The target is a DnaA N-terminal domain-containing protein from Heyndrickxia.

Target sequence: MENDALWQEVMEELKLSIEPNALKTWFKHARIHRIDKSEMVIYATNEFAADWMRKHFLQDVKSAVKKVLPTIDKVKISYEENSQEQKGV

Starting nanobody (both chains are numbered sequentially, not by an antibody scheme): QVQLVESGGGLVQAGGSLRLSCAASGSTSGIYFMGWYRQAPGKQRDFLAVINRDLNSAYADSVKGRFTISRDNAKNTAYLQMNSLKVEDTAVYYCAAEEGSEDSPAYWGQGTQVTVSS

A model of the two together, with the target as the first chain:
């Protein structure tokens, strides 16, 4: 299954636990960067978004990912370094 | 412990403006995020805007362009400037403050009513 398709399944699970305004705001440009063995790395919009998502949504994301891909044991939320030019969301 | 006191709510005609303030007191040195939420009757509490200590901000799409969050770190106060108000903006508006660590609690104000009449 392509990473974009997997991510859409995760987003459908997140709709069940995160209110719509927050989900659209913080996950708008979120994507799977890579999956290595049992670890999934998710890229947020930028550093600000990654910080917020780790603090407020990490458990929701871990739960949603586990339901879609049960072999994942670790989730990291990070950002692409070039996105630091856009510091807001 | 942190206490938050909101002010600036009230009755306003559609198309009008209001400025909300949220003053933090107590153990404020650790506050990293300050944000605004709202809750209309029978609905979930909605995220609106948040600003960090470095003054970077994020907005819900529904208010982007009309609402502006700002922060005075010296006064430990956040502001929400609300322009072009619509009847659908009627809600109780809540301030929240948070430290940066993943384990830290959110502190909430008691809320201030904003009522937009046509």
């Amino acid at each position: 299954m392509e990473n974009d398709a997997l991510w859409q399944e995760v987003m459908e699970e997140l709709k069940l636990s995160i209110e719509p305004n927050a989900l659209k705001t913080w996950f708008k440009h979120a994507r799977i960067h890579r999956i290595d063995k049992s670890e999934m790395v998710i890229y947020a919009t930028n550093e600000f978004a990654a910080d917020w998502m780790r603090k407020h949504f990490l458990q929701d994301v871990k739960s949603a990912v586990k339901k879609v891909l049960p072999t994942i044991d670790k989730v990291k939320i990070s950002y692409e370094e070039n996105s630091q030019e856009q510091k807001g969301v | 412990q942190v206490q938050l006191v909101e002010s600036g709510g009230g009755l306003v005609q559609a198309g009008g403006s209001l400025r909300l303030s949220c003053a933090a007191s107590g153990s404020t040195s650790g506050i990293y995020f300050m944000g605004w939420y709202r809750q209309a009757p029978g609905k979930q509490r909605d995220f609106l805007a948040v600003i960090n200590r470095d003054l970077n901000s994020a907005y819900a799409d529904s208010v982007k362009g009309r609402f502006t969050i700002s922060r005075d770190n010296a006064k430990n106060t956040a502001y929400l400037q609300m322009n072009s108000l619509k009847v659908e903006d009627t809600a109780v508006y809540y301030c929240a403050a948070e430290e940066g660590s993943e384990d830290s609690p959110a502190y909430w104000g008691q809320g201030t009513q904003v009522t937009v009449s046509s």

All structures and outcomes here are computational predictions, and none comes from an assay.

The first step changed the binder's serine 57 to tryptophan and glutamate 98 to tryptophan, and scored far below the starting design, which remained the reference. Ser57, in CDR2, had shared a backbone hydrogen bond with target Val89. Glu98, in CDR3, had formed a salt bridge with target Lys55 and a hydrogen bond with target His56. Tryptophan cannot replace that charge, but the variant had no reliable pose, and neither substitution could be blamed alone.

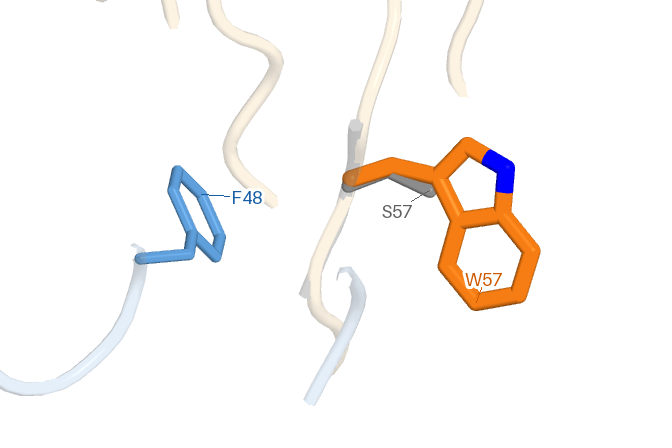
Serine 57 to tryptophan near target Phe48, laid onto the earlier design's pose, with the old side chain gray, the new one orange and target residues blue. Only one of the repeated predictions is pictured each time, with dashes for its possible hydrogen bonds; the text follows the consensus of the predictions, so the two can differ.

Changing serine 57 to glycine was predicted to bind worse. Gly57 only grazed target Phe48, and both it and binder Ala58 lost hold of target Val89. Glycine's flexibility may have loosened this stretch of CDR2.

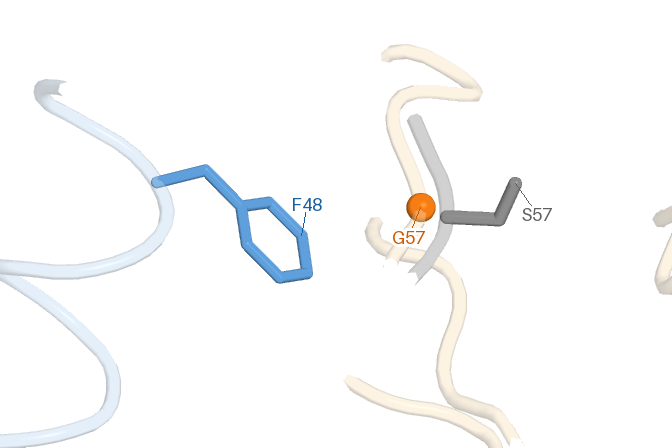
Serine 57 to glycine, with target Phe48.

Valine 50 to isoleucine, also in CDR2, scored far below the reference. Val50 had nestled against the target's aromatic cluster of Trp26, Phe48 and Trp52. With one more carbon, the model could not place the binder with confidence, suggesting a site with little spare room.

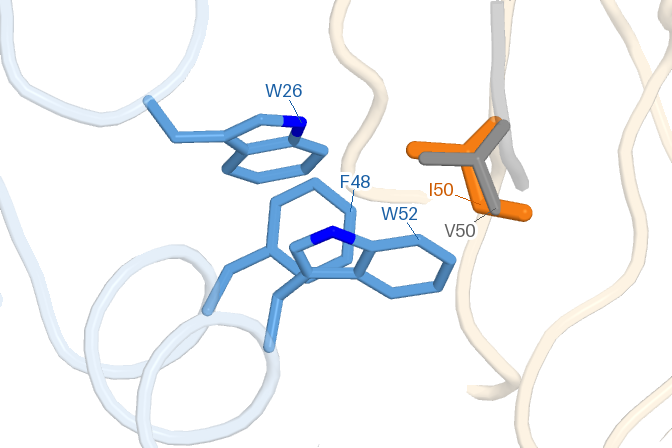
Valine 50 to isoleucine, with target Trp26, Phe48 and Trp52.

The next step paired serine 57 to aspartate with alanine 58 to valine. It was predicted to bind better and became the reference. Both positions gave up target Val89, and Asp57 merely brushed target Phe48, while Val58 kept the packing against target Trp26 and Phe48. In the binder's framework, Gln44 reached target Glu19 and Ser62 hydrogen-bonded to target Asn21, although binder Phe33 and Asn56 lost contact with target Lys55 and Lys87, respectively. Valine may have covered the aromatic surface more fully than alanine, but its share of the gain was not isolated.

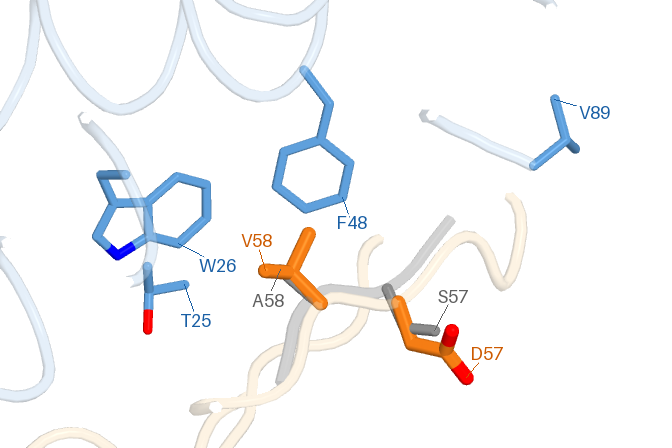
Alanine 58 to valine and serine 57 to aspartate, with target Thr25, Trp26, Phe48 and Val89.

Valine 50 to isoleucine, combined with serine 101 to lysine in CDR3, was predicted to bind far worse. Ile50 met the same aromatic residues as valine, and Lys101, like serine, hardly reached target Lys55. However, binder Phe47 and Ser62 lost their hydrogen bonds to target Asn21. Given its earlier result alone, isoleucine was the likelier cause, perhaps by nudging the binder out of position.

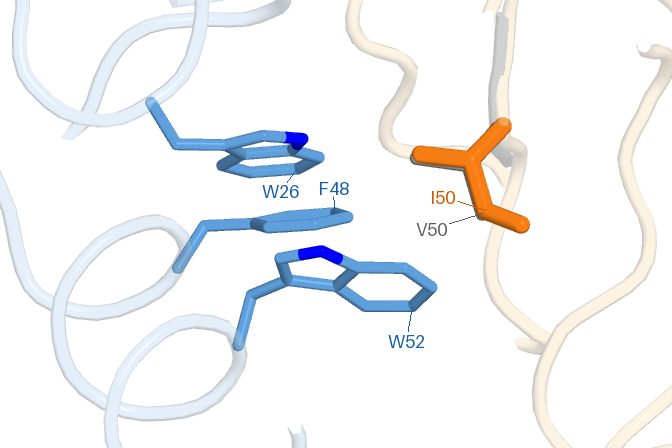
Valine 50 to isoleucine, with target Trp26, Phe48 and Trp52.

Leucine 55 to glycine with valine 58 to phenylalanine, both in CDR2, scored far below the reference. Binder position 55 had no lasting target contact in either form. Phe58 extended its packing to target Thr25 and Ala49, but the backbone hydrogen bonds from binder Phe47 to target Asn21 and from binder Ser104 to target Lys55 disappeared. The ring may have gained local contact at the expense of the overall fit, or glycine may have unsettled the loop.

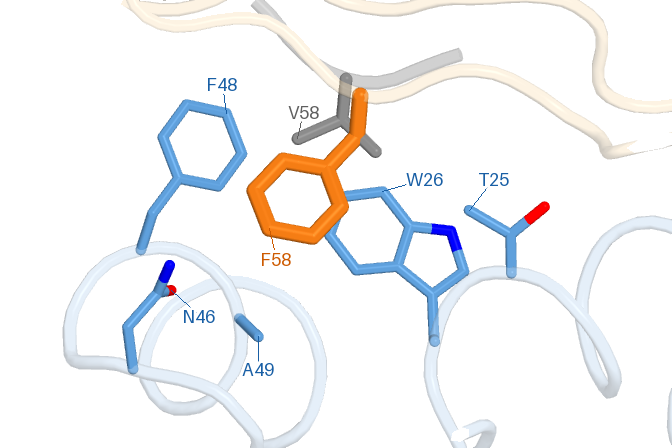
Valine 58 to phenylalanine, with target Thr25, Trp26, Phe48 and Ala49.

In CDR3, glutamate 98 to asparagine together with glutamate 99 to leucine was predicted to bind far worse. Asn98 kept the hydrogen bond to target His56 but lost the salt bridge with target Lys55 and the packing on target Trp52. Position 99 made only glancing contact with that lysine, before and after. The shorter, neutral residue at 98 was the more plausible cause, although two negative charges were removed at once.

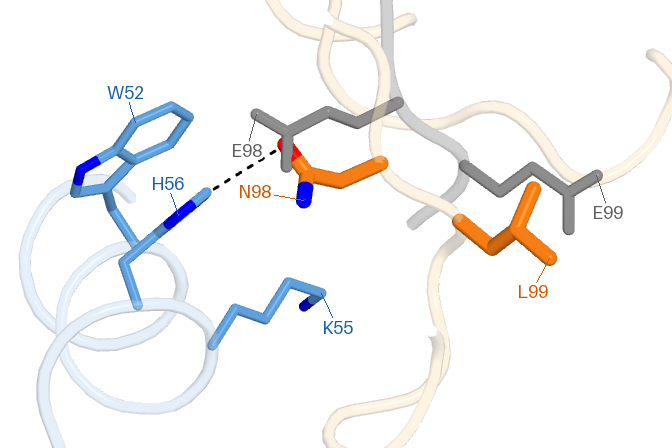
Glutamate 98 to asparagine and glutamate 99 to leucine, with target Trp52, Lys55 and His56.

Tyrosine 59 to valine, in CDR2, scored above the reference and was carried forward. Both side chains only skimmed target Thr25, and binder Ala60 stopped packing against target Asn21. These contacts did not explain the gain.

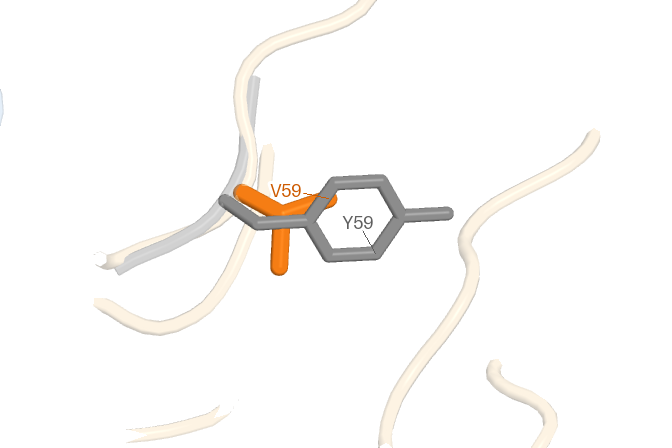
Tyrosine 59 to valine, with no target residue close enough to be drawn.

With phenylalanine 33 changed to tyrosine in CDR1, the design was predicted to bind better, and it became the new reference. Tyr33 lay against target Phe48 and Trp52, just as phenylalanine had. Its hydroxyl may have suited the polar border of this patch, near target Asp51 and Lys55, though no new hydrogen bond appeared.

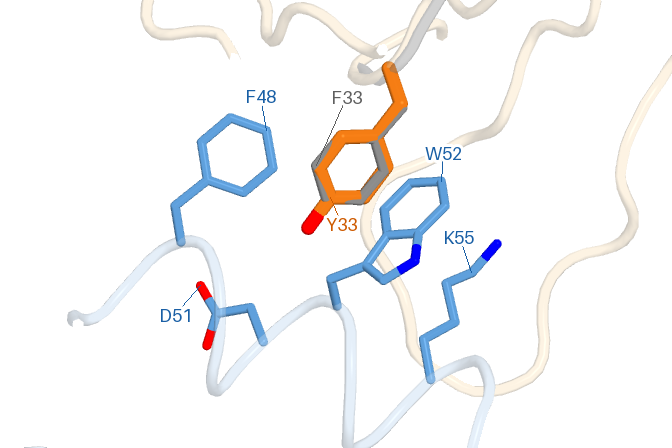
Phenylalanine 33 to tyrosine, with target Phe48, Asp51, Trp52 and Lys55.

Asparagine 52 to lysine, in CDR2, scored about level with the reference and was not kept. Both residues rested on target Phe48. Lysine can lay its carbon chain on a ring while leaving its charge in water, which may explain the tolerance.

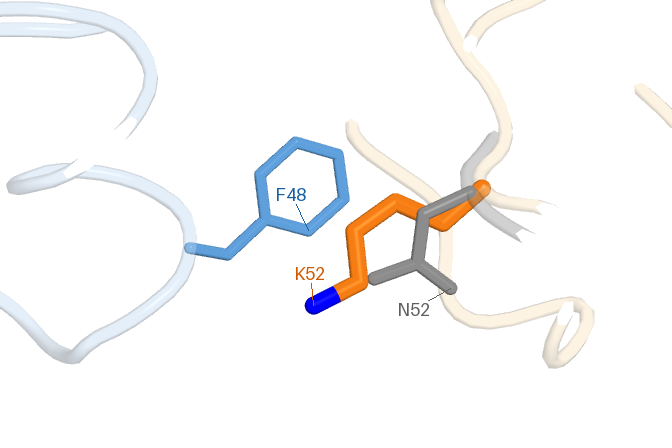
Asparagine 52 to lysine, with target Phe48.

The following step changed asparagine 52 to phenylalanine and aspartate 57 to phenylalanine, and scored far below the reference. Phe52 still touched target Phe48, whereas Phe57 found no stable partner. Binder Tyr33 and Val50 both lost target Phe48, and binder Glu98 lost target Trp52. The added rings appeared to disrupt packing that was already in place.

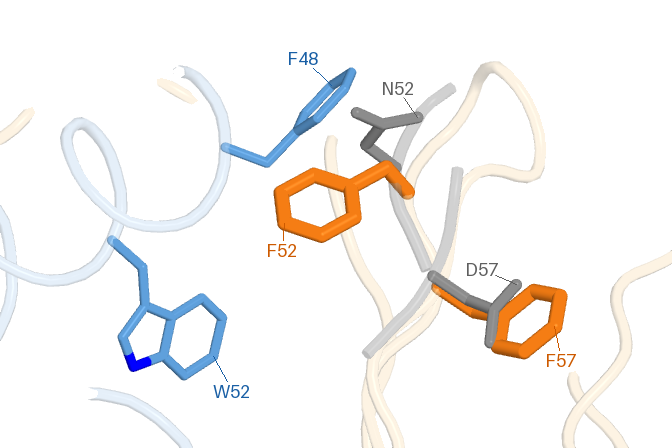
Asparagine 52 and aspartate 57 each to phenylalanine, with target Phe48 and Trp52.

Asparagine 52 to methionine was predicted to bind worse. Contact with target Phe48 persisted, so the contacts offered no clear cause. Since the similarly long lysine had been tolerated, this position may prefer a polar tip.

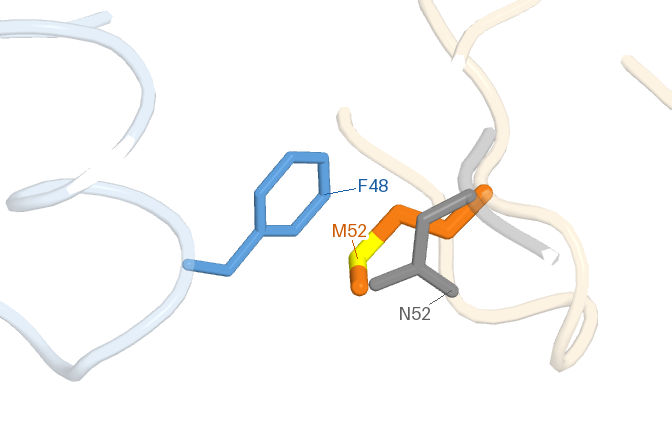
Asparagine 52 to methionine, with target Phe48.

Asparagine 56 to serine, in CDR2, left predicted binding essentially unchanged, and the reference stayed. The smaller residue still lay against target Phe48, so the amide seemed dispensable.

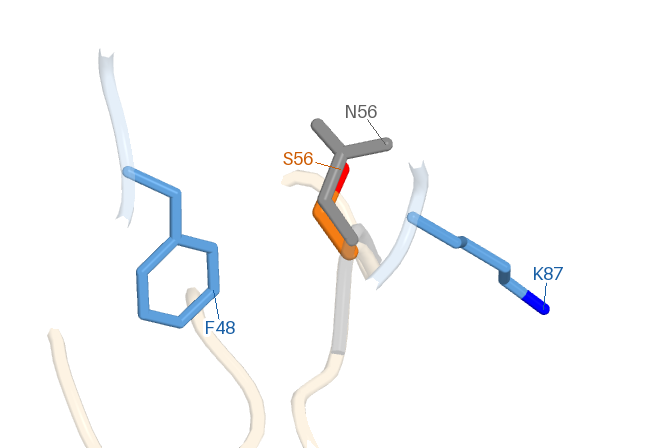
Asparagine 56 to serine, with target Phe48 and Lys87.

Tyrosine 33 to glutamine plus valine 58 to leucine scored far below the reference. Between them, the original residues had covered target Trp26, Phe48 and Trp52, and the variant had no dependable pose. Losing the ring, lengthening residue 58, or both could have spoiled the fit.

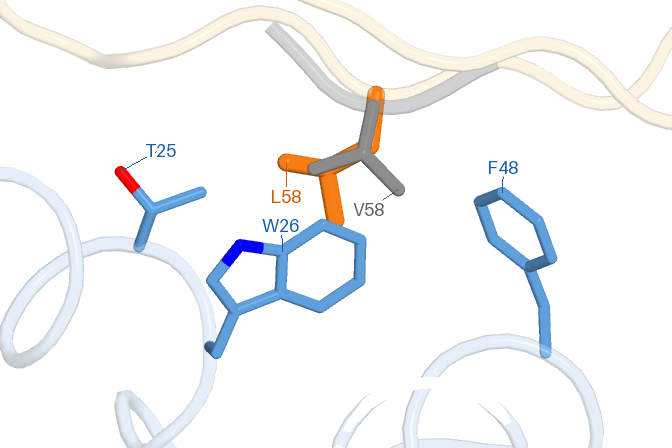
Valine 58 to leucine, with target Thr25, Trp26 and Phe48.

When asparagine 52 went to tyrosine, the design was predicted to bind far worse. Tyr52 kept contact with target Phe48, but CDR3 suffered: binder Glu98 left target Trp52, and binder Glu102 lost its packing and salt bridge with target Arg54. As in the phenylalanine variant, a rigid ring here seemed to disturb the wider interface, and a hydroxyl did not rescue it.

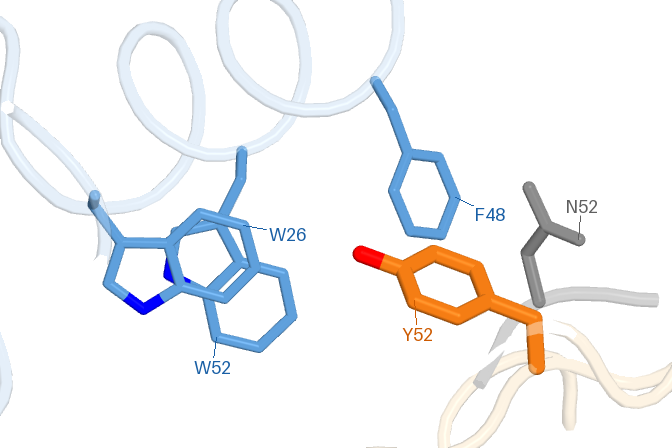
Asparagine 52 to tyrosine, with target Trp26, Phe48 and Trp52.

Tyrosine 33 to leucine scored below the reference. Leu33 still reached target Phe48 and Trp52. Binder Phe47 gained contact with that tryptophan while binder Glu98 lost it, and binder Ser101 added a backbone hydrogen bond to target Lys55. Hydrophobicity alone seemed insufficient at position 33, where a flat ring probably matched the aromatic surface better.

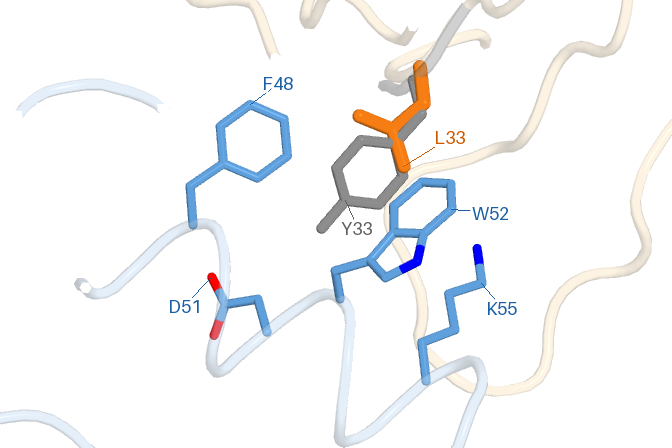
Tyrosine 33 to leucine, with target Phe48, Asp51, Trp52 and Lys55.

Serine 101 to alanine scored on a par with the reference and was not adopted. Either residue scarcely touched target Lys55. Binder Glu99 lost its backbone hydrogen bond to that lysine, apparently at little cost.

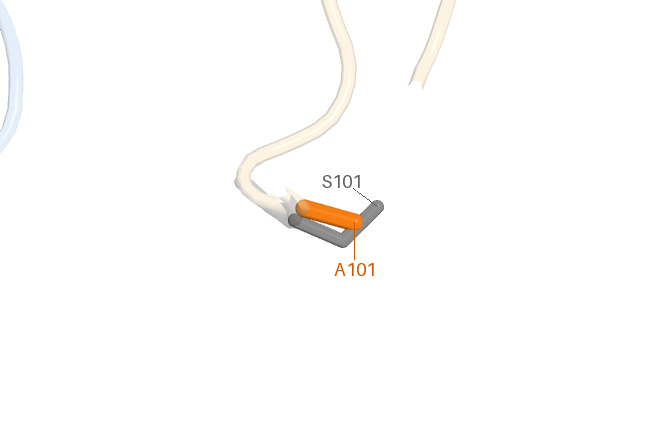
Serine 101 to alanine, with no target residue close enough to be drawn.

Glutamate 102 to glutamine, in CDR3, was predicted to bind about as well as the reference, which was retained. Gln102 kept the packing on target Arg54 without the salt bridge, and binder Glu99 again lost its backbone hydrogen bond. The charge pair evidently added little, perhaps because it competed with water.

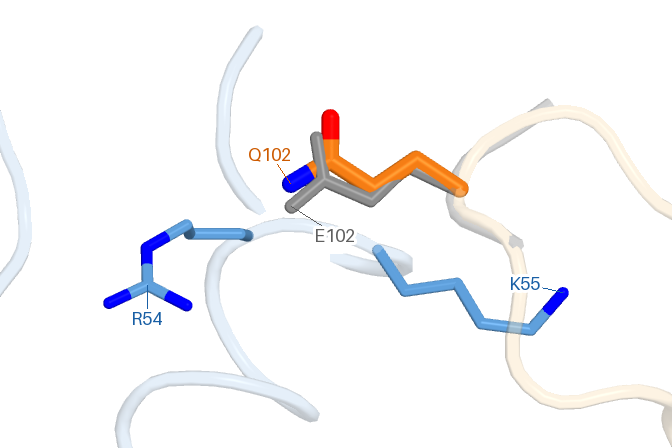
Glutamate 102 to glutamine, with target Arg54 and Lys55.

Tyrosine 33 to isoleucine with valine 58 to tryptophan scored far below the reference. Both positions had packed against the target's aromatic cluster, and no trustworthy pose emerged afterward. The result echoed the earlier loss of the ring at 33 alongside added bulk at 58, again without separating them.

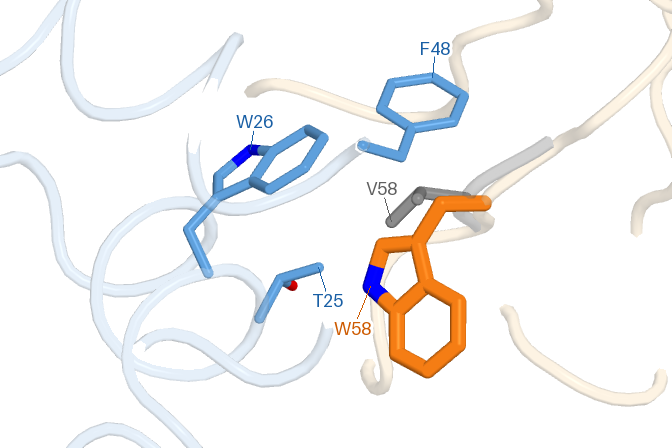
Valine 58 to tryptophan, laid onto the earlier design's pose, with target Thr25, Trp26 and Phe48.

The best design overall carried phenylalanine 33 to tyrosine, serine 57 to aspartate, alanine 58 to valine and tyrosine 59 to valine. It was predicted to bind far better than the start, with a confidently modelled interface.

Final sequence: QVQLVESGGGLVQAGGSLRLSCAASGSTSGIYYMGWYRQAPGKQRDFLAVINRDLNDVVADSVKGRFTISRDNAKNTAYLQMNSLKVEDTAVYYCAAEEGSEDSPAYWGQGTQVTVSS

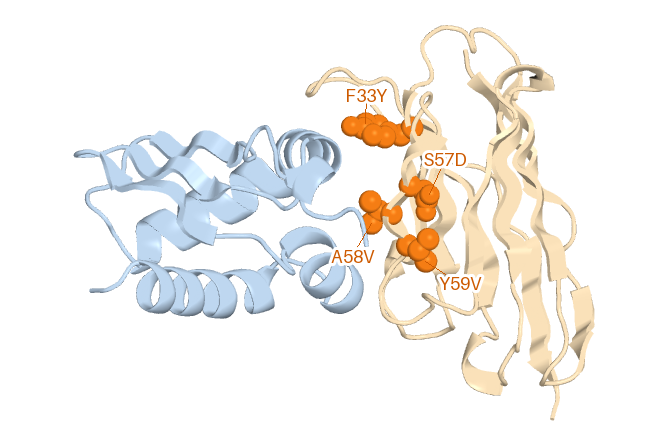
The whole final complex, with the target pale blue, the binder pale orange and side chains that differ from the start as orange spheres.

The predictions favored a close fit around the target's Trp26, Phe48 and Trp52. On the binder, that meant an aromatic ring at 33, preferably tyrosine, compact valines at 50 and 58, and a polar, non-aromatic residue such as asparagine or lysine at 52. Aspartate at 57 was favored in company with Val58, and valine at 59 for reasons the contacts left open.

Around this core, the predictions favored keeping binder Glu98 against target Trp52, Lys55 and His56. The binder's framework also took part, though it was never varied: Phe47 packed on target Ala22, Thr25 and Trp26, Ser62 hydrogen-bonded to target Asn21, and Asp61 paired with target Lys28. Binder positions 56, 101 and 102 tolerated conservative substitutions.

The predictions disfavored isoleucine at binder position 50, methionine or rings at 52, leucine at 33 and glycine at 57. Every variant with a ring at 57, a residue larger than valine at 58 or no glutamate at 98 also scored far lower, though each carried a second substitution. On this target's aromatic patch, side chains of the right shape were predicted to serve better than extra hydrophobic bulk.